The site on the transcriptional regulator MntR posed a mixed chemical problem: leucines and valines lay among charged side chains, most of them acidic, so a binder had to cover greasy surface while accommodating the charges beside it. The binder here was a nanobody. All structures and outcomes that follow were predicted by a structural model, and remain plausible but untested.

The target sequence: MDRLGQSLEDYLEAIYLISKERKVVRITEIADRLGVKKPSVVAAVKKLKDLGLVEQERYGYIELTDEGKVVAHEIYSRHLTLFRFFRDVLGVDARVANQDACMMEHYLSEETLTKLKRFVERLLEGGE

The starting nanobody: EVQLVESGGGQVETGGSLRLSCQASGSIFDIYLMAWFRQRPGKEREFVATILSGNGITTYGSSVKGRFTISRDNAKSTVYLQMNSLKPEDTAVYYCYALSPGGESWGQGTQVTVSS

Co-folded model of the target and the binder:
């Protein structure tokens, strides 16, 4: 797993995805998913709490706030658009497409992603 | 990669007002949220206010709620902190913060000093 440093967005996105799969989100699950150490996760969660994006339950479980869900959805939407383009339009292997989407999603403007999303939708809907 | 430039700090008497500004490089639509933090003498950096870039929803720290207002001017890629009813305990270095696809960014900090 190639790590250039784990962005705060990656933590928020991981929390979002785990919360769709499981009832509760734990520090260990975030650490495992991102390939990082637990102290790094603890530090990131503290920052997310300070920003009002997550809450931490009495027993340490993590929940997204409504604000956190909005931001996490925006981040995930950028990833998903790129992933579908790489995998479904260009035919890139799913593992590589996911890695490339993660690497690139932070740099594209909203205008570019919006137009890319429309392009992908036209191709996949119209190609049948 | 977002560059943040703060301004508006200074000295003011108790009960007074100041307005901080933070200009971000690029479009505010390429930023998820902007926030203000502060570091009071001898204390850890603490949260002051957040504004989401998309929908403009704001969140405030309990010690400033009702006295401080965070706002934005999207055309100028600028976020403001209007600080009213200032108290000596508001004396701190105030830092602008942004979370963007490129990661976290911090401003250089601007000193606010509230005299008795």
């Amino acid at each position: 797993m190639d790590r250039l440093g784990q962005s705060l967005e990656d933590y928020l996105e991981a929390i979002y995805l785990i919360s769709k799969e499981r009832k509760v989100v734990r520090i260990t699950e975030i650490a495992d998913r991102l390939g990082v150490k637990k102290p790094s996760v603890v530090a990131a969660v503290k920052k997310l709490k300070d920003l009002g994006l997550v809450e931490q339950e009495r027993y340490g479980y993590i929940e997204l706030t409504d604000e956190g869900k909005v931001v996490a959805h925006e981040i995930y939407s950028r990833h998903l658009t790129l992933f579908r383009f790489f995998r479904d339009v260009l035919g890139v292997d799913a593992r590589v497409a996911n890695q490339d989407a993660c690497m690139m999603e932070h740099y594209l403007s909203e205008e570019t992603l919006t137009k890319l999303k429309r392009f992908v939708e036209r191709l996949l809907e119209g190609g049948e | 990669e977002v560059q943040l430039v703060e301004s508006g700090g200074g000295q003011v008497e108790t009960g007074g007002s100041l307005r901080l500004s933070c200009q971000a490089s690029g479009s505010i639509f390429d930023i998820y949220l902007m926030a203000w933090f502060r570091q009071r003498p001898g204390k850890e950096r603490e949260f002051v206010a957040t504004i989401l870039s998309g929908n403009g929803i704001t969140t405030y720290g309990s010690s400033v709620k009702g006295r401080f207002t965070i706002s934005r001017d999207n055309a100028k890629s600028t976020v403001y902190l209007q600080m009213n009813s200032l108290k000596p305990e508001d004396t701190a270095v105030y830092y602008c913060y942004a979370l963007s696809p490129g990661g976290e960014s911090w401003g250089q900090g601007t000193q606010v000093t509230v005299s008795s």

Residues are numbered sequentially along each chain, without an antibody scheme. Substitutions are always in the nanobody, and the residues they contact are MntR's. Each round began from, and was compared with, the best design so far.

The first round was Tyr32Phe + Tyr97Leu. Tyr32, in CDR1, lay against Glu9, Val71, Glu74, Ile75 and Arg78, while Tyr97, in CDR3, rested on Leu51. Computed binding went down sharply. The model could not place the variant with confidence, and either the lost hydroxyl at 32 or the lost ring at 97 may have been responsible.

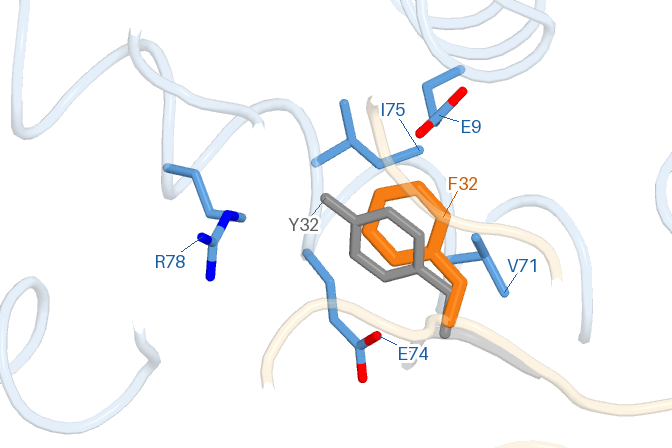
Tyr32Phe is laid onto the earlier pose near Glu9, Val71 and Ile75, with the old side chain gray, the new one orange and target residues blue. Here and below, any dashes link polar atoms that lie close in one sampled model; the text follows the consensus of the predictions, so the two can differ.

Round two made Leu99Phe + Ser100Leu in CDR3, where Leu99 touched Leu8 and Glu9, and Ser100 grazed Glu9. The pair was predicted to strengthen binding and was carried forward. Phe99 kept the old contacts and reached Leu53 and Val71, while Tyr32 and the Gly102 backbone gained hydrogen bonds to Glu9. Leu100 still only grazed the target, so better hydrophobic filling by the ring seemed the likelier cause.

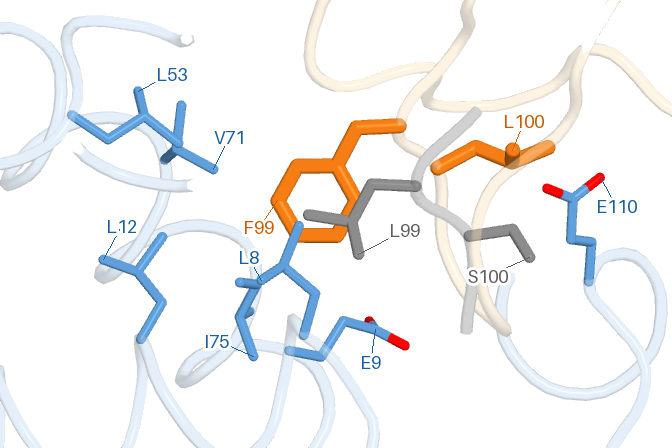
Leu99Phe + Ser100Leu is shown with the target's Leu8, Glu9, Leu53 and Val71.

Next came Leu100Asp + Gly103Lys, at two CDR3 positions that just brushed Glu9. By the model, this variant was far less likely to bind. No reliable pose emerged; aspartate may have been repelled by Glu9, or the loop may have needed glycine's flexibility.

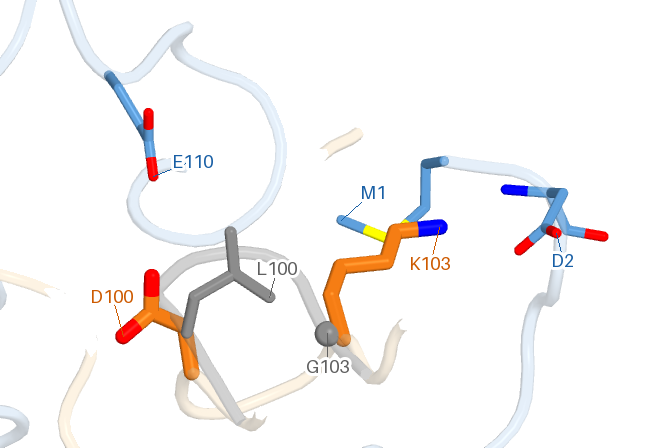
Leu100Asp + Gly103Lys is laid onto the earlier pose near Met1, Asp2 and Glu110.

Round four turned to CDR1 with Phe29Ser + Leu33Phe. Phe29 hardly met Glu110, whereas Leu33 sat against Leu51 and Leu53. The substitutions were expected to hurt badly. The pose became uncertain, perhaps because a ring fitted poorly against those leucines, or because Phe29 had supported its own loop.

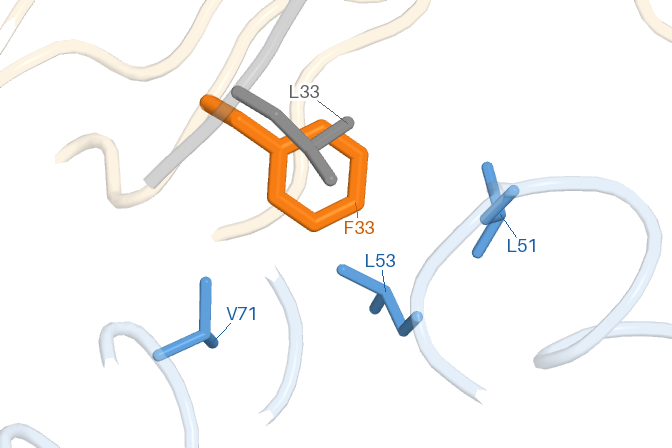
Leu33Phe is shown with Leu51, Leu53 and Val71.

In round five, Met34Val + Leu52Tyr changed a CDR1 residue with no steady target contact and a CDR2 residue resting on Glu67. Computed binding went up, and both were kept. Tyr52 retained Glu67, added Leu53 and hydrogen-bonded to the backbone of Leu51 and Gly52. Val34 stayed out of contact, so the gain probably came from tyrosine's combination of a packing ring and a polar tip.

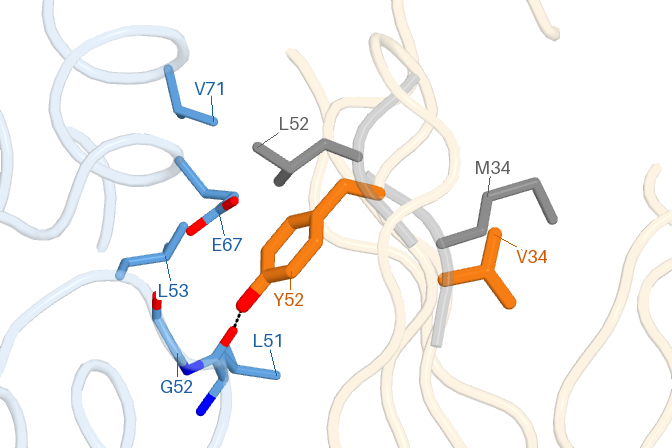
Met34Val + Leu52Tyr is shown with the target's Leu51, Gly52, Leu53 and Glu67.

Round six tried Leu33Asp + Gly102Glu. Leu33 covered Leu51 and Leu53, and the backbone of Gly102 hydrogen-bonded to Glu9 and the His106 backbone. The prediction was strongly deleterious. With no dependable pose, the reason could only be guessed: one new carboxylate would have faced leucines, the other an acid.

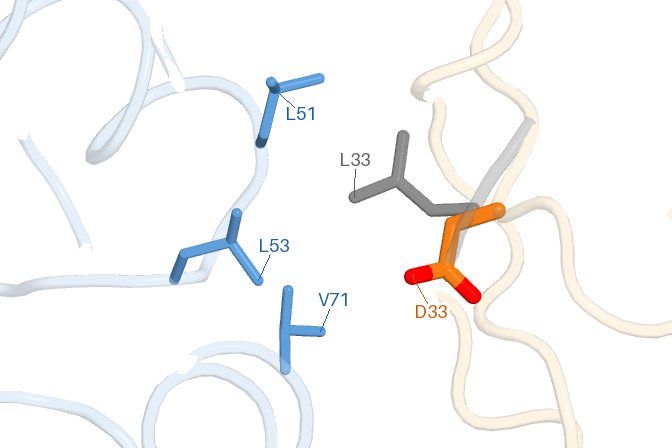
Leu33Asp is laid onto the earlier pose beside Leu51, Leu53 and Val71.

Tyr52Arg + Phe99Leu followed, replacing the tyrosine bonded to the target's backbone and the phenylalanine on Leu8, Glu9 and Leu53. Binding was predicted to weaken greatly. Arg52 touched only Val71, without those hydrogen bonds, and Leu99 only Leu8. Both rings had contacted Leu53, and uncovering it plausibly contributed.

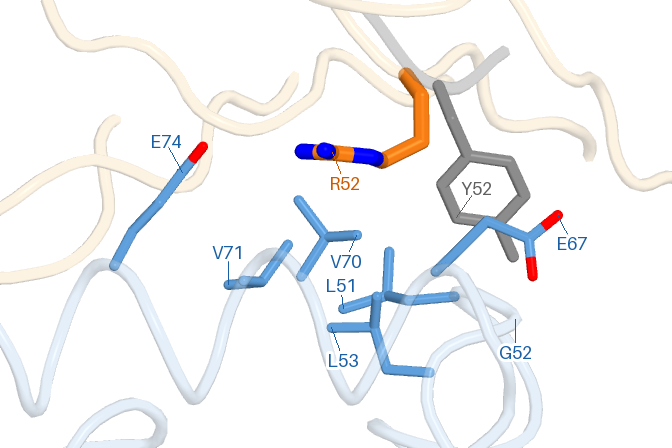
Tyr52Arg is shown with Leu51, Gly52, Leu53, Glu67 and Val71.

Round eight, Tyr52Leu + Tyr97Leu, removed the same backbone-bonded tyrosine along with the one lying on Leu51. The model rated binding much less likely. It found no convincing pose. Leucine at 52 had been compatible with a pose earlier, so suspicion fell on Leu97, which this variant shared with the first round.

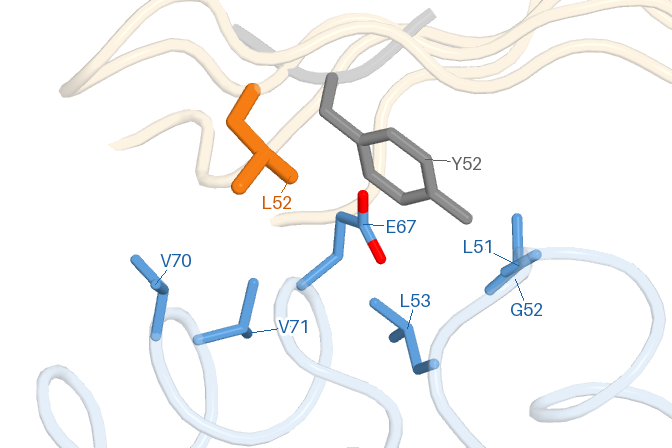
Tyr52Leu is shown with Leu51, Gly52, Leu53 and Glu67.

Round nine introduced Leu33Arg + Gly102Asn, again altering the contact with Leu51 and Leu53 and the backbone bonds to Glu9 and His106. A steep fall in computed binding followed. Again the complex could not be placed reliably. Aromatic, acidic and basic replacements at 33 had now fared alike, suggesting that leucine's size and greasiness both mattered, although none was tested alone.

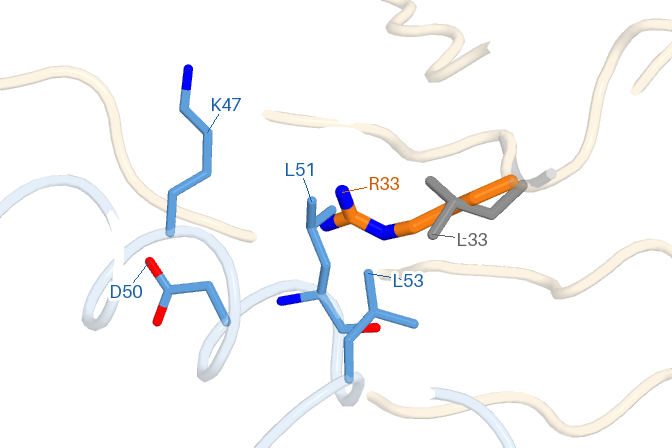
Leu33Arg is laid onto the earlier pose near Lys47, Asp50, Leu51 and Leu53.

In round ten, Tyr52Gln + Phe99Trp changed the two rings touching Leu53. This was expected to hurt considerably. Trp99 reached further, adding Leu12, Val71 and Ile75, but Gln52 exchanged tyrosine's hydrogen bonds for one to the Glu67 backbone. Tyr32 also lost its bond to Glu9, and Leu33 left Leu51. Broader contact at one position apparently could not offset the losses elsewhere.

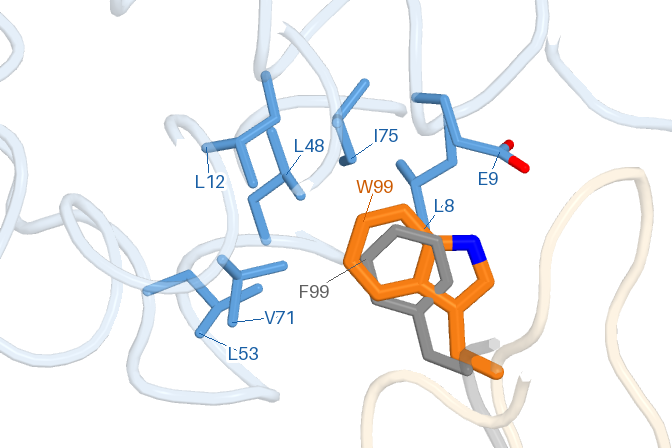
Phe99Trp is shown with Leu8, Leu12, Leu53, Val71 and Ile75.

Round eleven was Asp30Gln + Glu104Arg. Asp30, in CDR1, skimmed Glu110; Glu104, in CDR3, lay on Leu8 and formed a salt bridge with Lys47. The pair was predicted to be highly deleterious. No trustworthy pose remained, plausibly because the charge reversal turned attraction to Lys47 into repulsion.

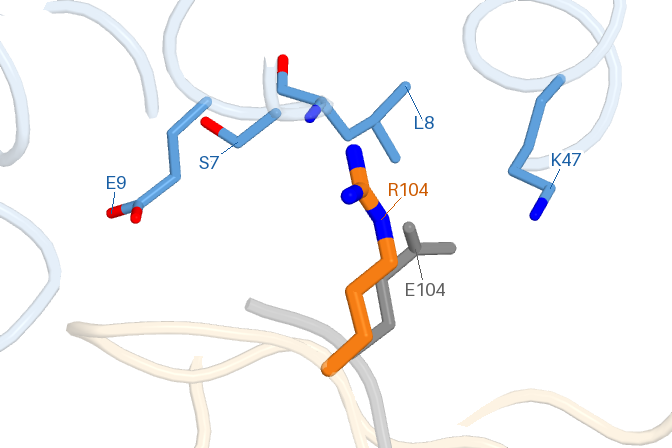
Glu104Arg is laid onto the earlier pose near Leu8 and Lys47.

Round twelve made Gly54Ala + Ile57Arg in CDR2, where Gly54 had no lasting contact and Ile57 leaned on Glu67. The variant was more likely to bind, by the model, and became the best design so far. Arg57 formed a salt bridge with Glu67, while Ala54 lightly touched Val70 and Glu74. Giving an acid a positive partner in place of a hydrocarbon probably explained most of the gain.

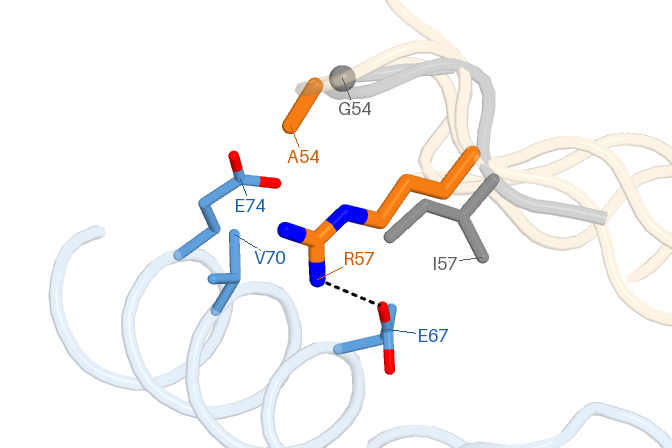
Gly54Ala + Ile57Arg is shown with Glu67, Val70 and Glu74.

Then came Thr50Tyr + Pro101Lys. Thr50, in CDR2, brushed Asp50 and Leu51, and Pro101, in CDR3, rested against Arg78. Computed binding dropped a long way. Tyr50 hydrogen-bonded to the backbone of Asp50 and Gly52, and Lys101 bonded to the Leu108 backbone and paired with Glu110. However, the lysine also sat near positively charged Arg78, and the nanobody's Phe47 lost Asp50. Repulsion and the loss of proline's rigidity may have outweighed the new bonds.

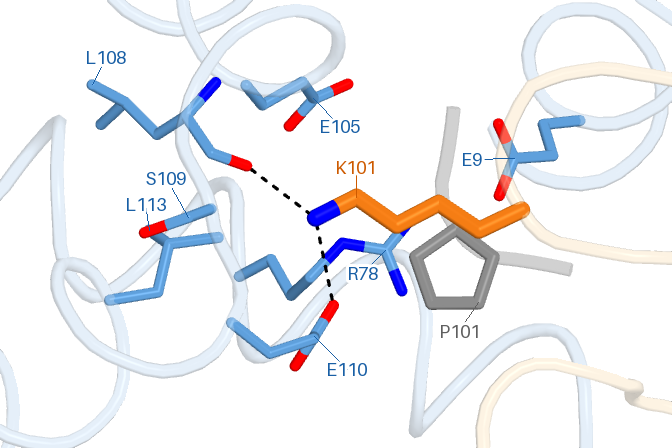
Pro101Lys is shown with Arg78, Leu108 and Glu110.

Round fourteen, Ala35Pro + Leu100Phe, involved residues in glancing contact with Leu51 and Glu9, respectively. It was predicted to weaken binding substantially. Their own contacts hardly changed and did not explain the result. Elsewhere, the nanobody's Phe37 and Phe99 gained contacts, but Leu33, Phe47 and Glu104 lost some, perhaps because proline distorted the nearby backbone.

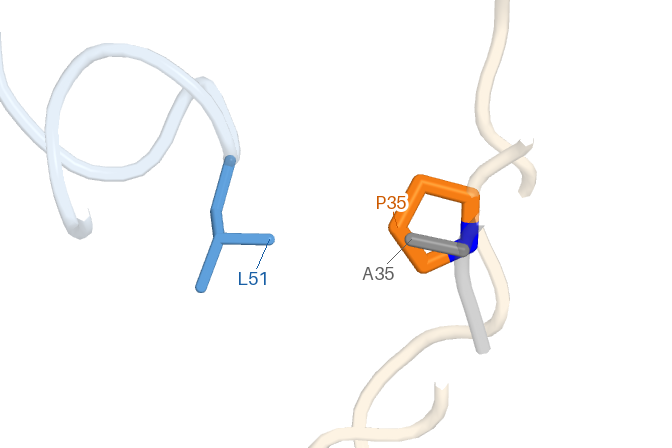
Ala35Pro is shown beside Leu51.

Round fifteen combined Ala54Asp + Gly102Glu. Ala54 grazed Val70 and Glu74, and the Gly102 backbone bonded to Glu9. The substitutions were expected to hurt, though less severely than the previous pair. Asp54 lay against Val70, while Glu102 lost the Glu9 bond and merely brushed His106. Added negative charge probably suited this acidic surface poorly.

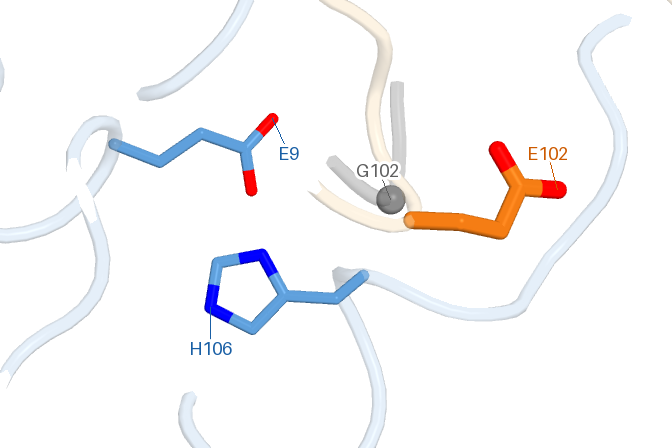
Gly102Glu is shown with Glu9 and His106.

Round sixteen tried Thr50Ser + Phe99Ile, changing the light touch on Asp50 and Leu51 and the ring on Leu8, Glu9 and Leu53. Binding became far less likely in the model. The pose shifted: Ser50 bonded to the Leu51 backbone, but Ile99 only skimmed the surface, and Tyr32 lost Glu9 and Ile75. The shorter, branched isoleucine probably could not fill phenylalanine's place.

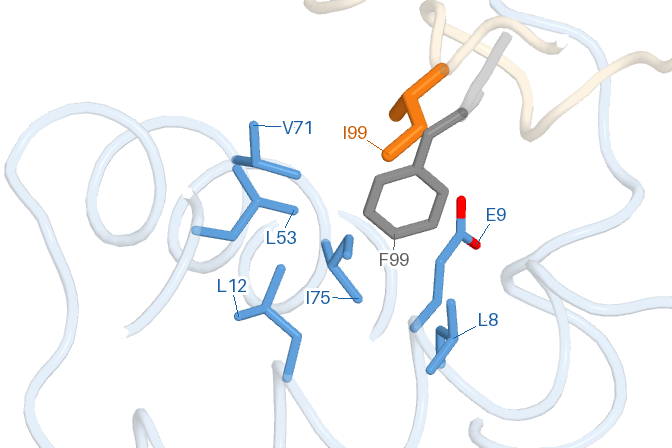
Phe99Ile is shown with Leu8, Glu9, Leu53 and Val71.

The best design overall came from round twelve and carried Met34Val + Leu52Tyr + Gly54Ala + Ile57Arg + Leu99Phe + Ser100Leu. It was predicted to bind far better than the start, with moderate confidence in its interface.

Its sequence: EVQLVESGGGQVETGGSLRLSCQASGSIFDIYLVAWFRQRPGKEREFVATIYSANGRTTYGSSVKGRFTISRDNAKSTVYLQMNSLKPEDTAVYYCYAFLPGGESWGQGTQVTVSS

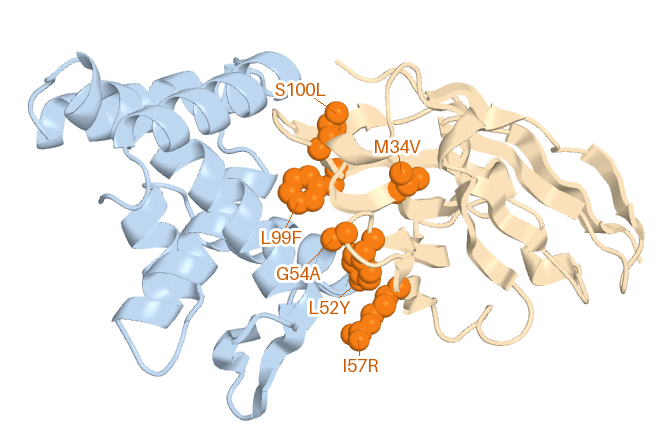
The final complex is shown with MntR pale blue, the nanobody pale orange and the side chains that differ from the start as orange spheres.

Because substitutions came in pairs, the preferences at single positions remained inferences. The predictions favored covering MntR's Leu8, Leu51 and Leu53 with well-fitted hydrophobic side chains: leucine at nanobody position 33, tyrosine at 97 and phenylalanine at 99. Around that patch, they favored matched polar partners: Tyr52 for the backbone of Leu51 and Gly52, Tyr32 and the Gly102 backbone for Glu9, Arg57 for Glu67, and Glu104 for Lys47. They disfavored charge against the leucines, like charges near Glu9, Lys47 or Arg78, shrinking the rings at 52, 97 and 99, replacing Pro101 or the CDR3 glycines, and adding contacts at the expense of those already made.